Q: How does a binder grip a surface that mixes acidic side chains with greasy and aromatic ones?

A: It has to cover the nonpolar patches without leaving buried charges unpaired. That is the problem on this target, a DUF695 domain-containing protein from Xanthomonadaceae, where the site spans strands and an adjoining helical stretch. All structures and effects on binding here are computed, with none measured in an assay.

Q: The target sequence is: MDTDRQDWTLYDTDDAEDGPRVWQIREAFPDGLKPAAFPVAVIVEWQYADEGLPDPDTLAALHAFEADLAPLDAPEGDALLTHVIRGGGISELCWYVRDQEAFMQGFNQVLAGKPRYPLAIEFLEDPEWDYRRSIVENFAH

The starting nanobody is: QVQLVETGGGLVQPGGSLRLSCTASGFDENTILLTWYRQAPGKQRELVAVIRRNSSLKNYTDSVRGRFTISRDNTKNMVYLQMNSLKPEDTAVYYCNVGSSSSWGQGTQVTVSS

Co-folded model of the target and the binder:
């Protein structure tokens, strides 16, 4: 299969309620993937500001952080990155994972020796992938 | 332990409206996710709506998009679900939750019937 980012869609939104946001959403998954095999959404948020989109220096830091985490996206393995959203002063990354504890061990290992980032981490039991669906359906008409 | 108390349910006719409220102990402005779920008899609990911190980002399952609105008030430790244009298929017990908390409240019954 093509290794280009054609399996991802970019959206830019800006409305009065939510303000400006950039959405990167994975649209394609391995054939035969069952959401129930990846029942936990791991949501990682970096608050970079009180509001708005990141400035150029902040965006560069966010991209470097995302590059450090790239090995955790293992679509034929134990975890799938499903979206990255920026706006409202927050960057959010979300993986669906087979096992929360194993994922967090890998997460901590990848960041070992890196700067301490201002992260908040939440877990959501979501075997039907309703959280991802609610995001994707935001753009379906 | 997180304590969750849902209120505001009731019996309404199709096309009606209800506003659900949830008090959740132990959440504040740094709590990432506040959620509403629902469970109809004999069915699995399903996600209805999500609101993230800063109140700026909300998501809905497709069956309620455009009809339901989630909101949060961090100063009162409240999360709300405004439900408009209610349909019989919205009949369920509605539950709020804080992230992946395994503790659930009793829920509040919503019944849409003529």
């Amino acid at each position: 299969m093509d290794t280009d980012r054609q399996d991802w869609t970019l959206y830019d939104t800006d409305d009065a309620e939510d303000g400006p946001r950039v959405w990167q959403i994975r649209e394609a998954f391995p054939d035969g993937l069952k959401p129930a095999a990846f029942p936990v959404a791991v949501i990682v948020e970096w608050q970079y500001a009180d509001e708005g989109l990141p400035d150029p220096d902040t965006l560069a830091a966010l991209h470097a952080f995302e590059a450090d985490l790239a090995p955790l996206d293992a679509p034929e393995g134990d975890a799938l990155l499903t979206h990255v959203i920026r706006g409202g002063g927050i960057s959010e990354l979300c993986w669906y994972v087979r096992d929360q504890e194993a994922f967090m061990q890998g997460f901590n290992q990848v960041l070992a020796g890196k700067p301490r980032y201002p992260l908040a981490i939440e877990f959501l039991e979501d075997p039907e992938w309703d959280y991802r669906r609610s995001i994707v359906e935001n753009f379906a008409h | 332990q997180v304590q969750l108390v849902e209120t505001g349910g009731g019996l309404v006719q199709p096309g009606g409206s209800l506003r659900l409220s949830c008090t959740a102990s132990g959440f504040d402005e740094n709590t990432i996710l506040l959620t509403w779920y629902r469970q109809a008899p004999g069915k699995q609990r399903e996600l209805v709506a999500v609101i993230r911190r800063n109140s700026s980002l909300k998501n809905y399952t497709d069956s309620v998009r455009g009809r339901f609105t989630i909101s949060r008030d961090n100063t009162k430790n409240m999360v709300y679900l405004q439900m408009n244009s209610l349909k019989p298929e919205d009949t369920a017990v509605y539950y709020c939750n804080v992230g992946s908390s395994s503790s659930w409240g009793q829920g509040t019954q919503v019944t849409v019937s003529s």

How are residues identified?

A: Numbering runs sequentially along each chain, without an antibody scheme. Swaps are always in the nanobody, and each candidate is built on, and compared with, the best design so far.

Q: What does p.Gly99Tyr do in CDR3?

A: Gly99 only grazes target Glu122, Phe123 and Leu124. The candidate is predicted to bind far more weakly and has no reliable pose. There may be no room for a ring so close to that strand.

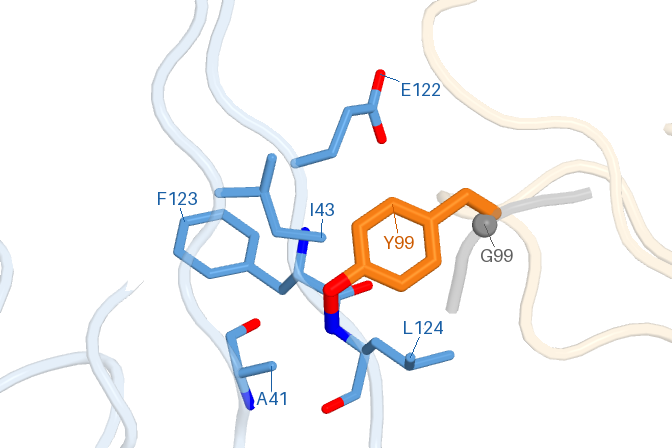
The p.Gly99Tyr swap near Glu122, Phe123 and Leu124, with the old side chain gray, the new one orange and target residues blue. Throughout, dashed lines are the polar contacts of just the one model drawn; only those that persist from model to model count as bonds in the text.

Q: And p.Arg52Ala in CDR2?

A: Arg52 forms a salt bridge with target Glu92 and a hydrogen bond to Tyr131. This candidate underperforms heavily in silico. Its placement is uncertain, but alanine can supply neither interaction, which probably explains the loss.

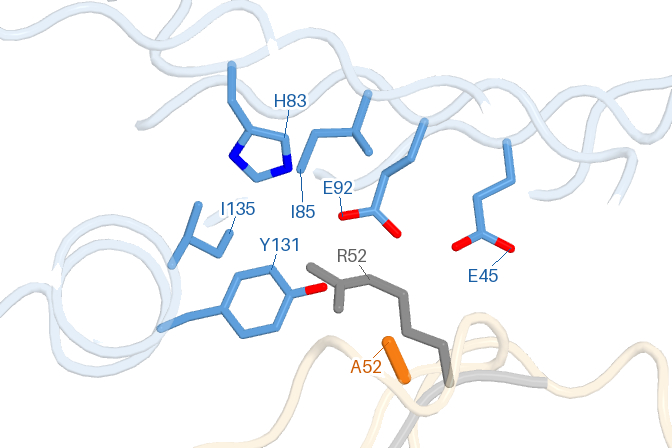
Position 52 in p.Arg52Ala, with target Glu92 and Tyr131.

Q: How about p.Gly99Asp?

A: This replaces the same lightly touching glycine, and a weaker binder is expected. No dependable pose emerges. Repulsion from target Glu122 is possible, though tyrosine's result suggests that any added bulk is awkward here.

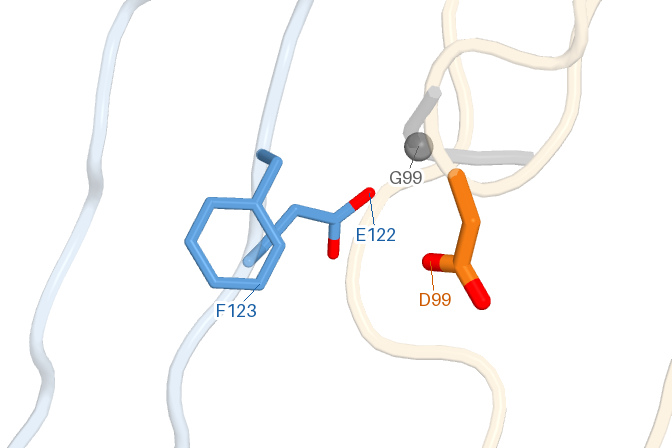
The p.Gly99Asp swap beside target Glu122 and Phe123.

Q: What happens with p.Ser100Tyr?

A: Ser100 in CDR3 hydrogen-bonds to target Glu122 and Phe123, using its hydroxyl to reach the Phe123 backbone. Predicted binding is weaker, with no settled arrangement. Tyrosine's hydroxyl probably sits too far out to substitute.

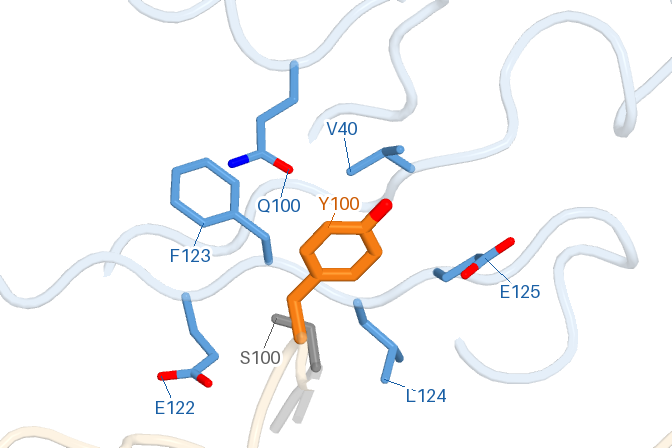
Target Glu122, Phe123 and Leu124 around p.Ser100Tyr.

Q: What about p.Asn59Leu?

A: Asn59 in CDR2 rests against Ser134 in the target helix. The candidate underperforms in silico and cannot be placed confidently. A polar amide may suit the neighboring serine better than a hydrocarbon does.

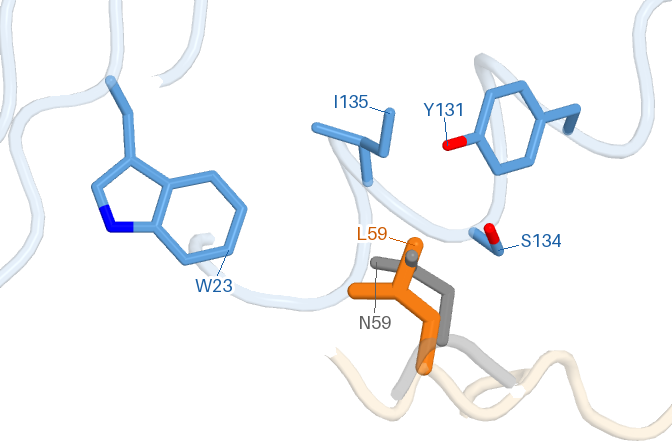
The p.Asn59Leu swap near target Tyr131, Ser134 and Ile135.

Q: How does p.Ser100Val fare?

A: It replaces the serine bonded to the target's Phe123 backbone, and is predicted to bind more weakly. The pose is again unresolved. Valine is much smaller than tyrosine, so the common problem may be losing that short-reach hydroxyl.

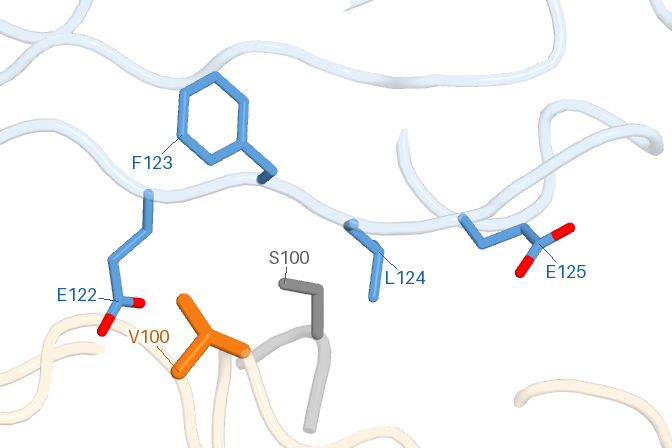
Position 100 in p.Ser100Val, beside target Glu122 and Phe123.

Q: What does p.Ile32Asp do in CDR1?

A: Ile32 lies against target Glu45, Ala120, Ile121 and Glu122. A much weaker binder is expected, without a trustworthy pose. Aspartate would trade nonpolar packing for a negative charge between two glutamates, probably a costly exchange.

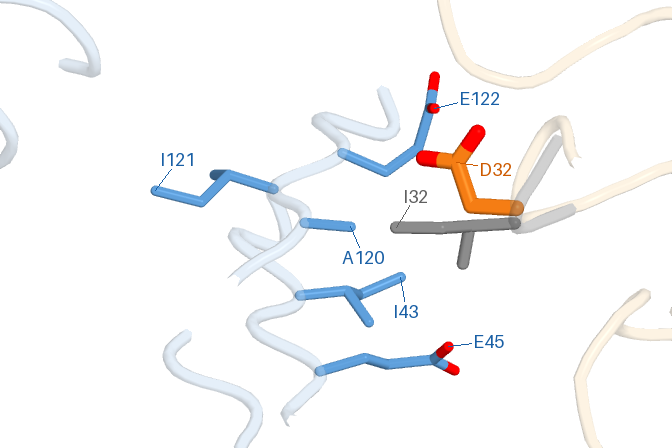
The p.Ile32Asp variant laid onto the earlier pose, with target Glu45, Ala120 and Glu122.

Q: And p.Arg52Pro + p.Ser100His?

A: Arg52 holds target Glu92 and Tyr131, while Ser100 bonds to Glu122 and Phe123. The pair underperforms by a wide margin in silico, leaving no clear pose. Both sets of polar contacts are probably disturbed, but the blame cannot be divided.

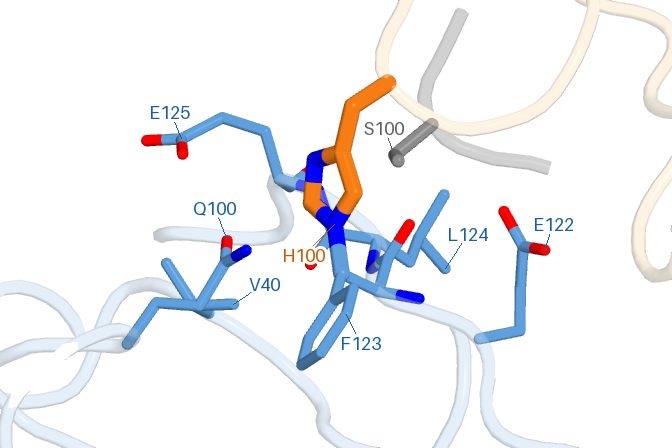
The p.Ser100His swap of this pair, near target Glu122 and Phe123.

Q: What comes of p.Ile32His + p.Leu33Phe?

A: Ile32 covers the target patch around Ala120, and Leu33 touches Ile43, Glu122 and Leu124. Binding is predicted to be weaker, and the docking is unreliable. Rings may fit these strands less well than aliphatic chains, though either swap could be responsible.

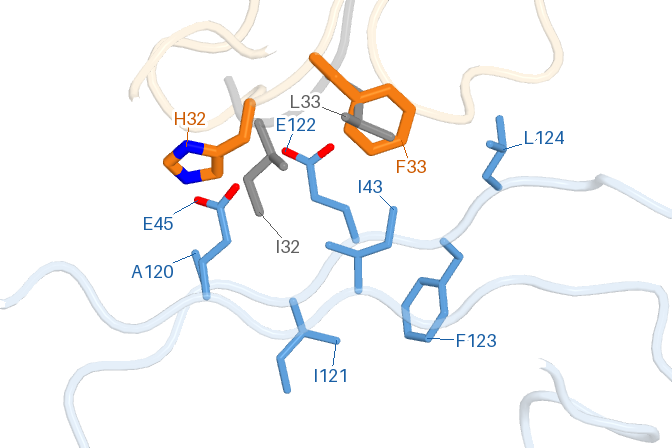
The p.Ile32His + p.Leu33Phe pair, with target Ile43, Ala120, Glu122 and Leu124.

Q: What about p.Asn54Arg + p.Leu57Asp in CDR2?

A: Asn54 brushes target Gln47, Gly88 and Ile90, while Leu57 lies on Arg21, Trp23 and Ile85. This candidate is predicted to bind far more tightly and becomes the best design so far.

Arg54 packs against target Ile90. Asp57 keeps contact with Trp23 and forms a salt bridge with Arg21, despite the like charge of Asp18 nearby. Nanobody Ile32 gains target Ile43 and Leu33 gains a backbone hydrogen bond to Glu122, while Lys58 loses its bridge to Glu17. Better charge matching and packing plausibly contribute, but neither swap is tested alone.

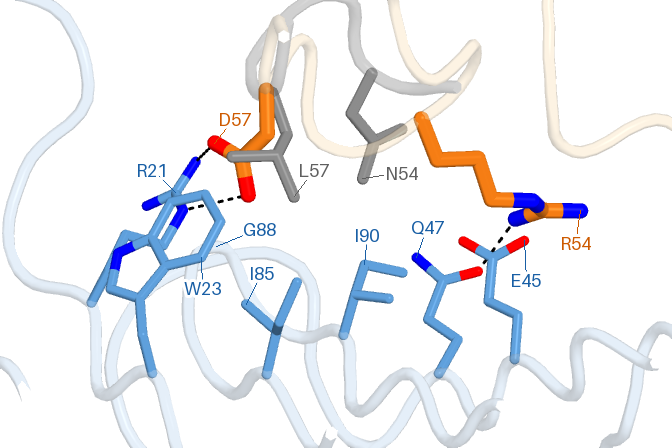
The p.Asn54Arg + p.Leu57Asp pair, with target Arg21, Trp23 and Ile90.

Q: On that design, what does p.Ile32Val do?

A: Ile32 now touches target Ile43, Glu45, Ala120, Ile121 and Glu122. The candidate is expected to be a far weaker binder. Valine misses Ile43 and Ile121, and the backbone hydrogen bonds from nanobody positions 32 and 33 to Glu122 disappear. One extra carbon apparently helps seat the loop.

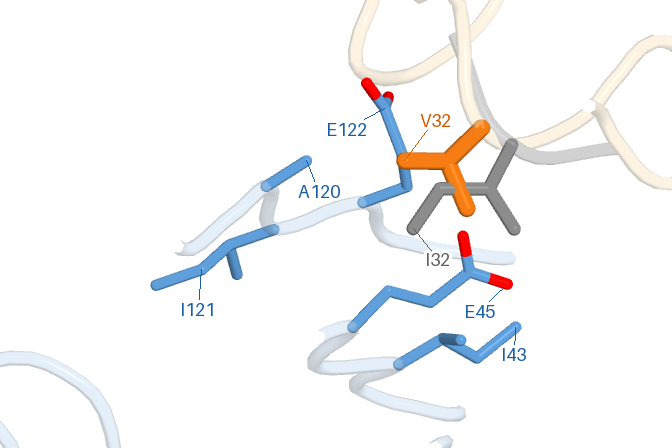
The p.Ile32Val swap among target Ile43, Ala120, Ile121 and Glu122.

Q: And p.Ser102Thr?

A: Ser102 in CDR3 has no consistent contact with the target. The candidate outperforms in silico, so this swap is kept. Threonine makes no lasting contact either, and the interface does not explain the gain.

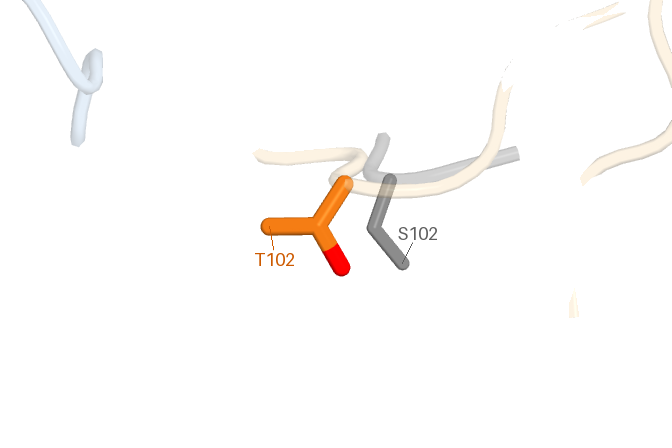
The p.Ser102Thr swap, with no target residue close enough to draw.

Q: How does p.Lys58Leu turn out?

A: Lys58 in CDR2 only skims target Asn138 at this stage. Much weaker binding is predicted. Leucine finds no steady partner, and despite some new contacts elsewhere, nanobody Ile32 loses target Ile43 and both CDR1 backbone bonds to Glu122 vanish. Removing a positive charge near an acidic surface may matter, though the distant effects are unexplained.

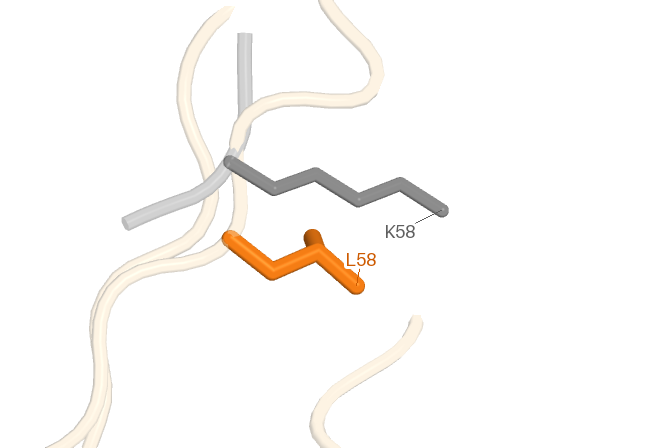
Position 58 in p.Lys58Leu, with no target residue within drawing range.

Q: What about p.Ser56Asn?

A: Ser56 in CDR2 touches target Asp15 and Asp18 and hydrogen-bonds to the latter. A stronger binder is expected, and the swap is carried forward. Asn56 still bonds to Asp18. Nanobody Arg54 takes over the Glu45 salt bridge from Arg53 and hydrogen-bonds to Gln47, while Arg52 gains a bond to Tyr131. The benefit may come from this rearrangement across the loop.

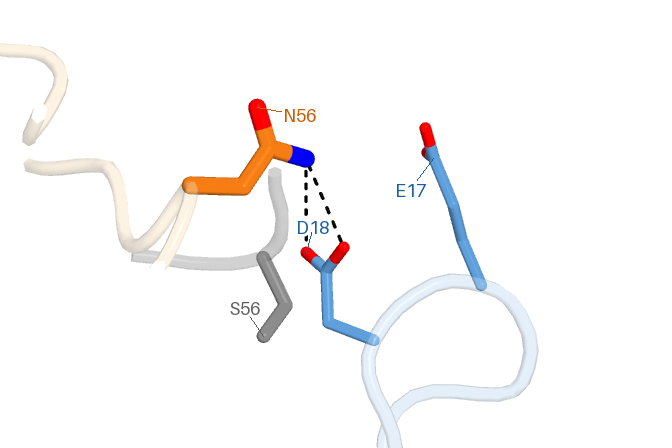
The p.Ser56Asn swap near target Glu17 and Asp18, with the old binder laid onto the new pose.

Q: What happens with p.Arg52Gly?

A: Arg52 bridges to target Glu92, and both bonds to and leans on Tyr131. The candidate strongly underperforms in silico. Glycine holds nothing and the pose shifts: nanobody Arg54 cedes Glu45 to Arg53, and Asp57 ends up near the like-charged Glu92. Arg52 seems to anchor the loop.

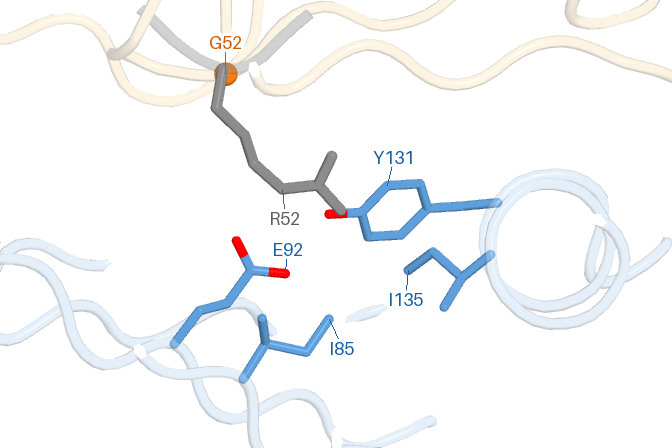
The p.Arg52Gly swap, with target Glu92 and Tyr131.

Q: And p.Arg52Ile?

A: The same arginine, partnered with target Glu92 and Tyr131, is replaced. Predicted binding is far weaker, and no convincing pose is found. Nonpolar bulk apparently cannot stand in for arginine's reach, charge and hydrogen bonding.

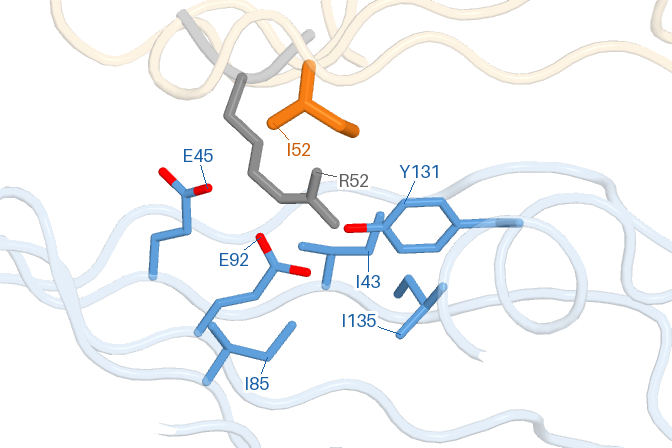
Target Ile85, Glu92 and Tyr131 around p.Arg52Ile.

Q: What does p.Ser55Ala do?

A: Ser55 in CDR2 touches target Ile90 and bonds to Arg21 through its own backbone. This candidate is expected to be a weaker binder. Alanine hardly reaches either residue, and nanobody Asn56 loses target Asp18. The hydroxyl may help shape the loop.

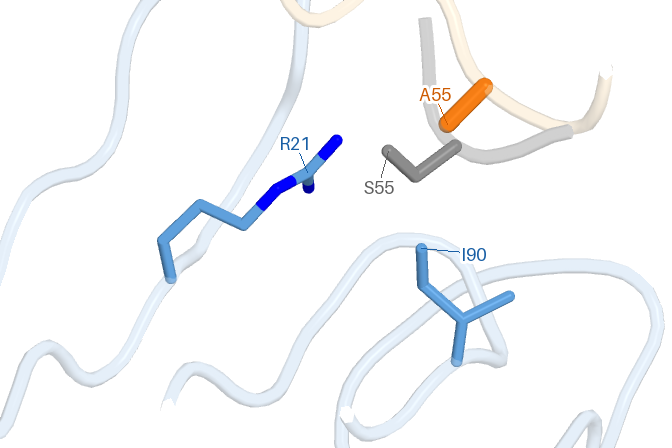
The p.Ser55Ala swap beside target Arg21 and Ile90.

Q: How about p.Ile32Arg + p.Arg52Ser?

A: Ile32 fills the target patch around Ile43 and Ile121, and Arg52 engages Glu92 and Tyr131. The pair is predicted to bind much more weakly, with no credible pose. Losing Arg52 could be enough, judging from its single swaps, so the effect of Arg32 is unknown.

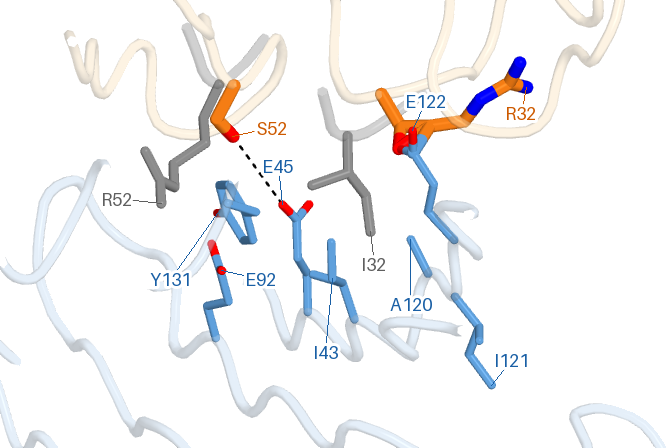
The p.Ile32Arg + p.Arg52Ser pair, with target Ile43, Glu45, Glu92 and Tyr131.

Q: Which design is best overall?

A: The one carrying p.Asn54Arg + p.Ser56Asn + p.Leu57Asp + p.Ser102Thr. It is predicted to bind far more tightly than the start, with a confidently modelled interface.

Its sequence is: QVQLVETGGGLVQPGGSLRLSCTASGFDENTILLTWYRQAPGKQRELVAVIRRRSNDKNYTDSVRGRFTISRDNTKNMVYLQMNSLKPEDTAVYYCNVGSSTSWGQGTQVTVSS

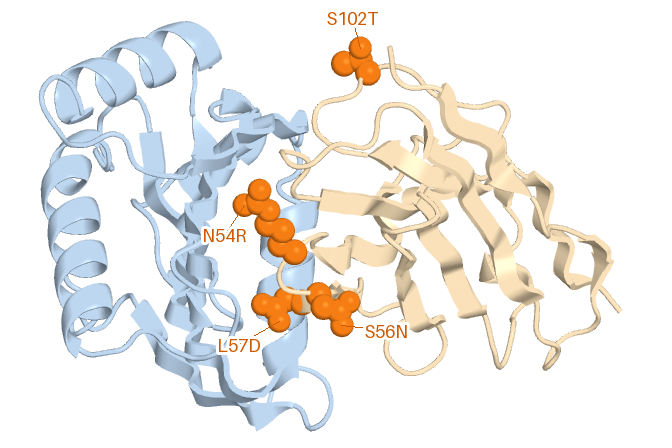
The final complex, with the target pale blue, the nanobody pale orange and the changed side chains as orange spheres.

Q: What does this target want from a binder?

A: The predictions favor two anchors: isoleucine at nanobody position 32, covering target Ile43, Ala120 and Ile121, and arginine at 52, engaging Glu92 and Tyr131. Around them, they favor a polar CDR2 with matched charges. Arg54 faces target Glu45 and Asp57 faces Arg21, although these two are supported only as a pair. Asn56 and Lys58 both meet target Asp18 in the final model, with Ser55 and Asn59 alongside.

In CDR3, the predictions favor small residues against the target strand, Gly99 and Ser100, plus Thr102 for reasons that are unclear. Framework Asp62 and Arg65 contact target Glu137 but are untested. The changes to avoid are removing Arg52, shortening Ile32 or making it acidic, enlarging positions 99 or 100, and putting nonpolar side chains at 55, 58 or 59.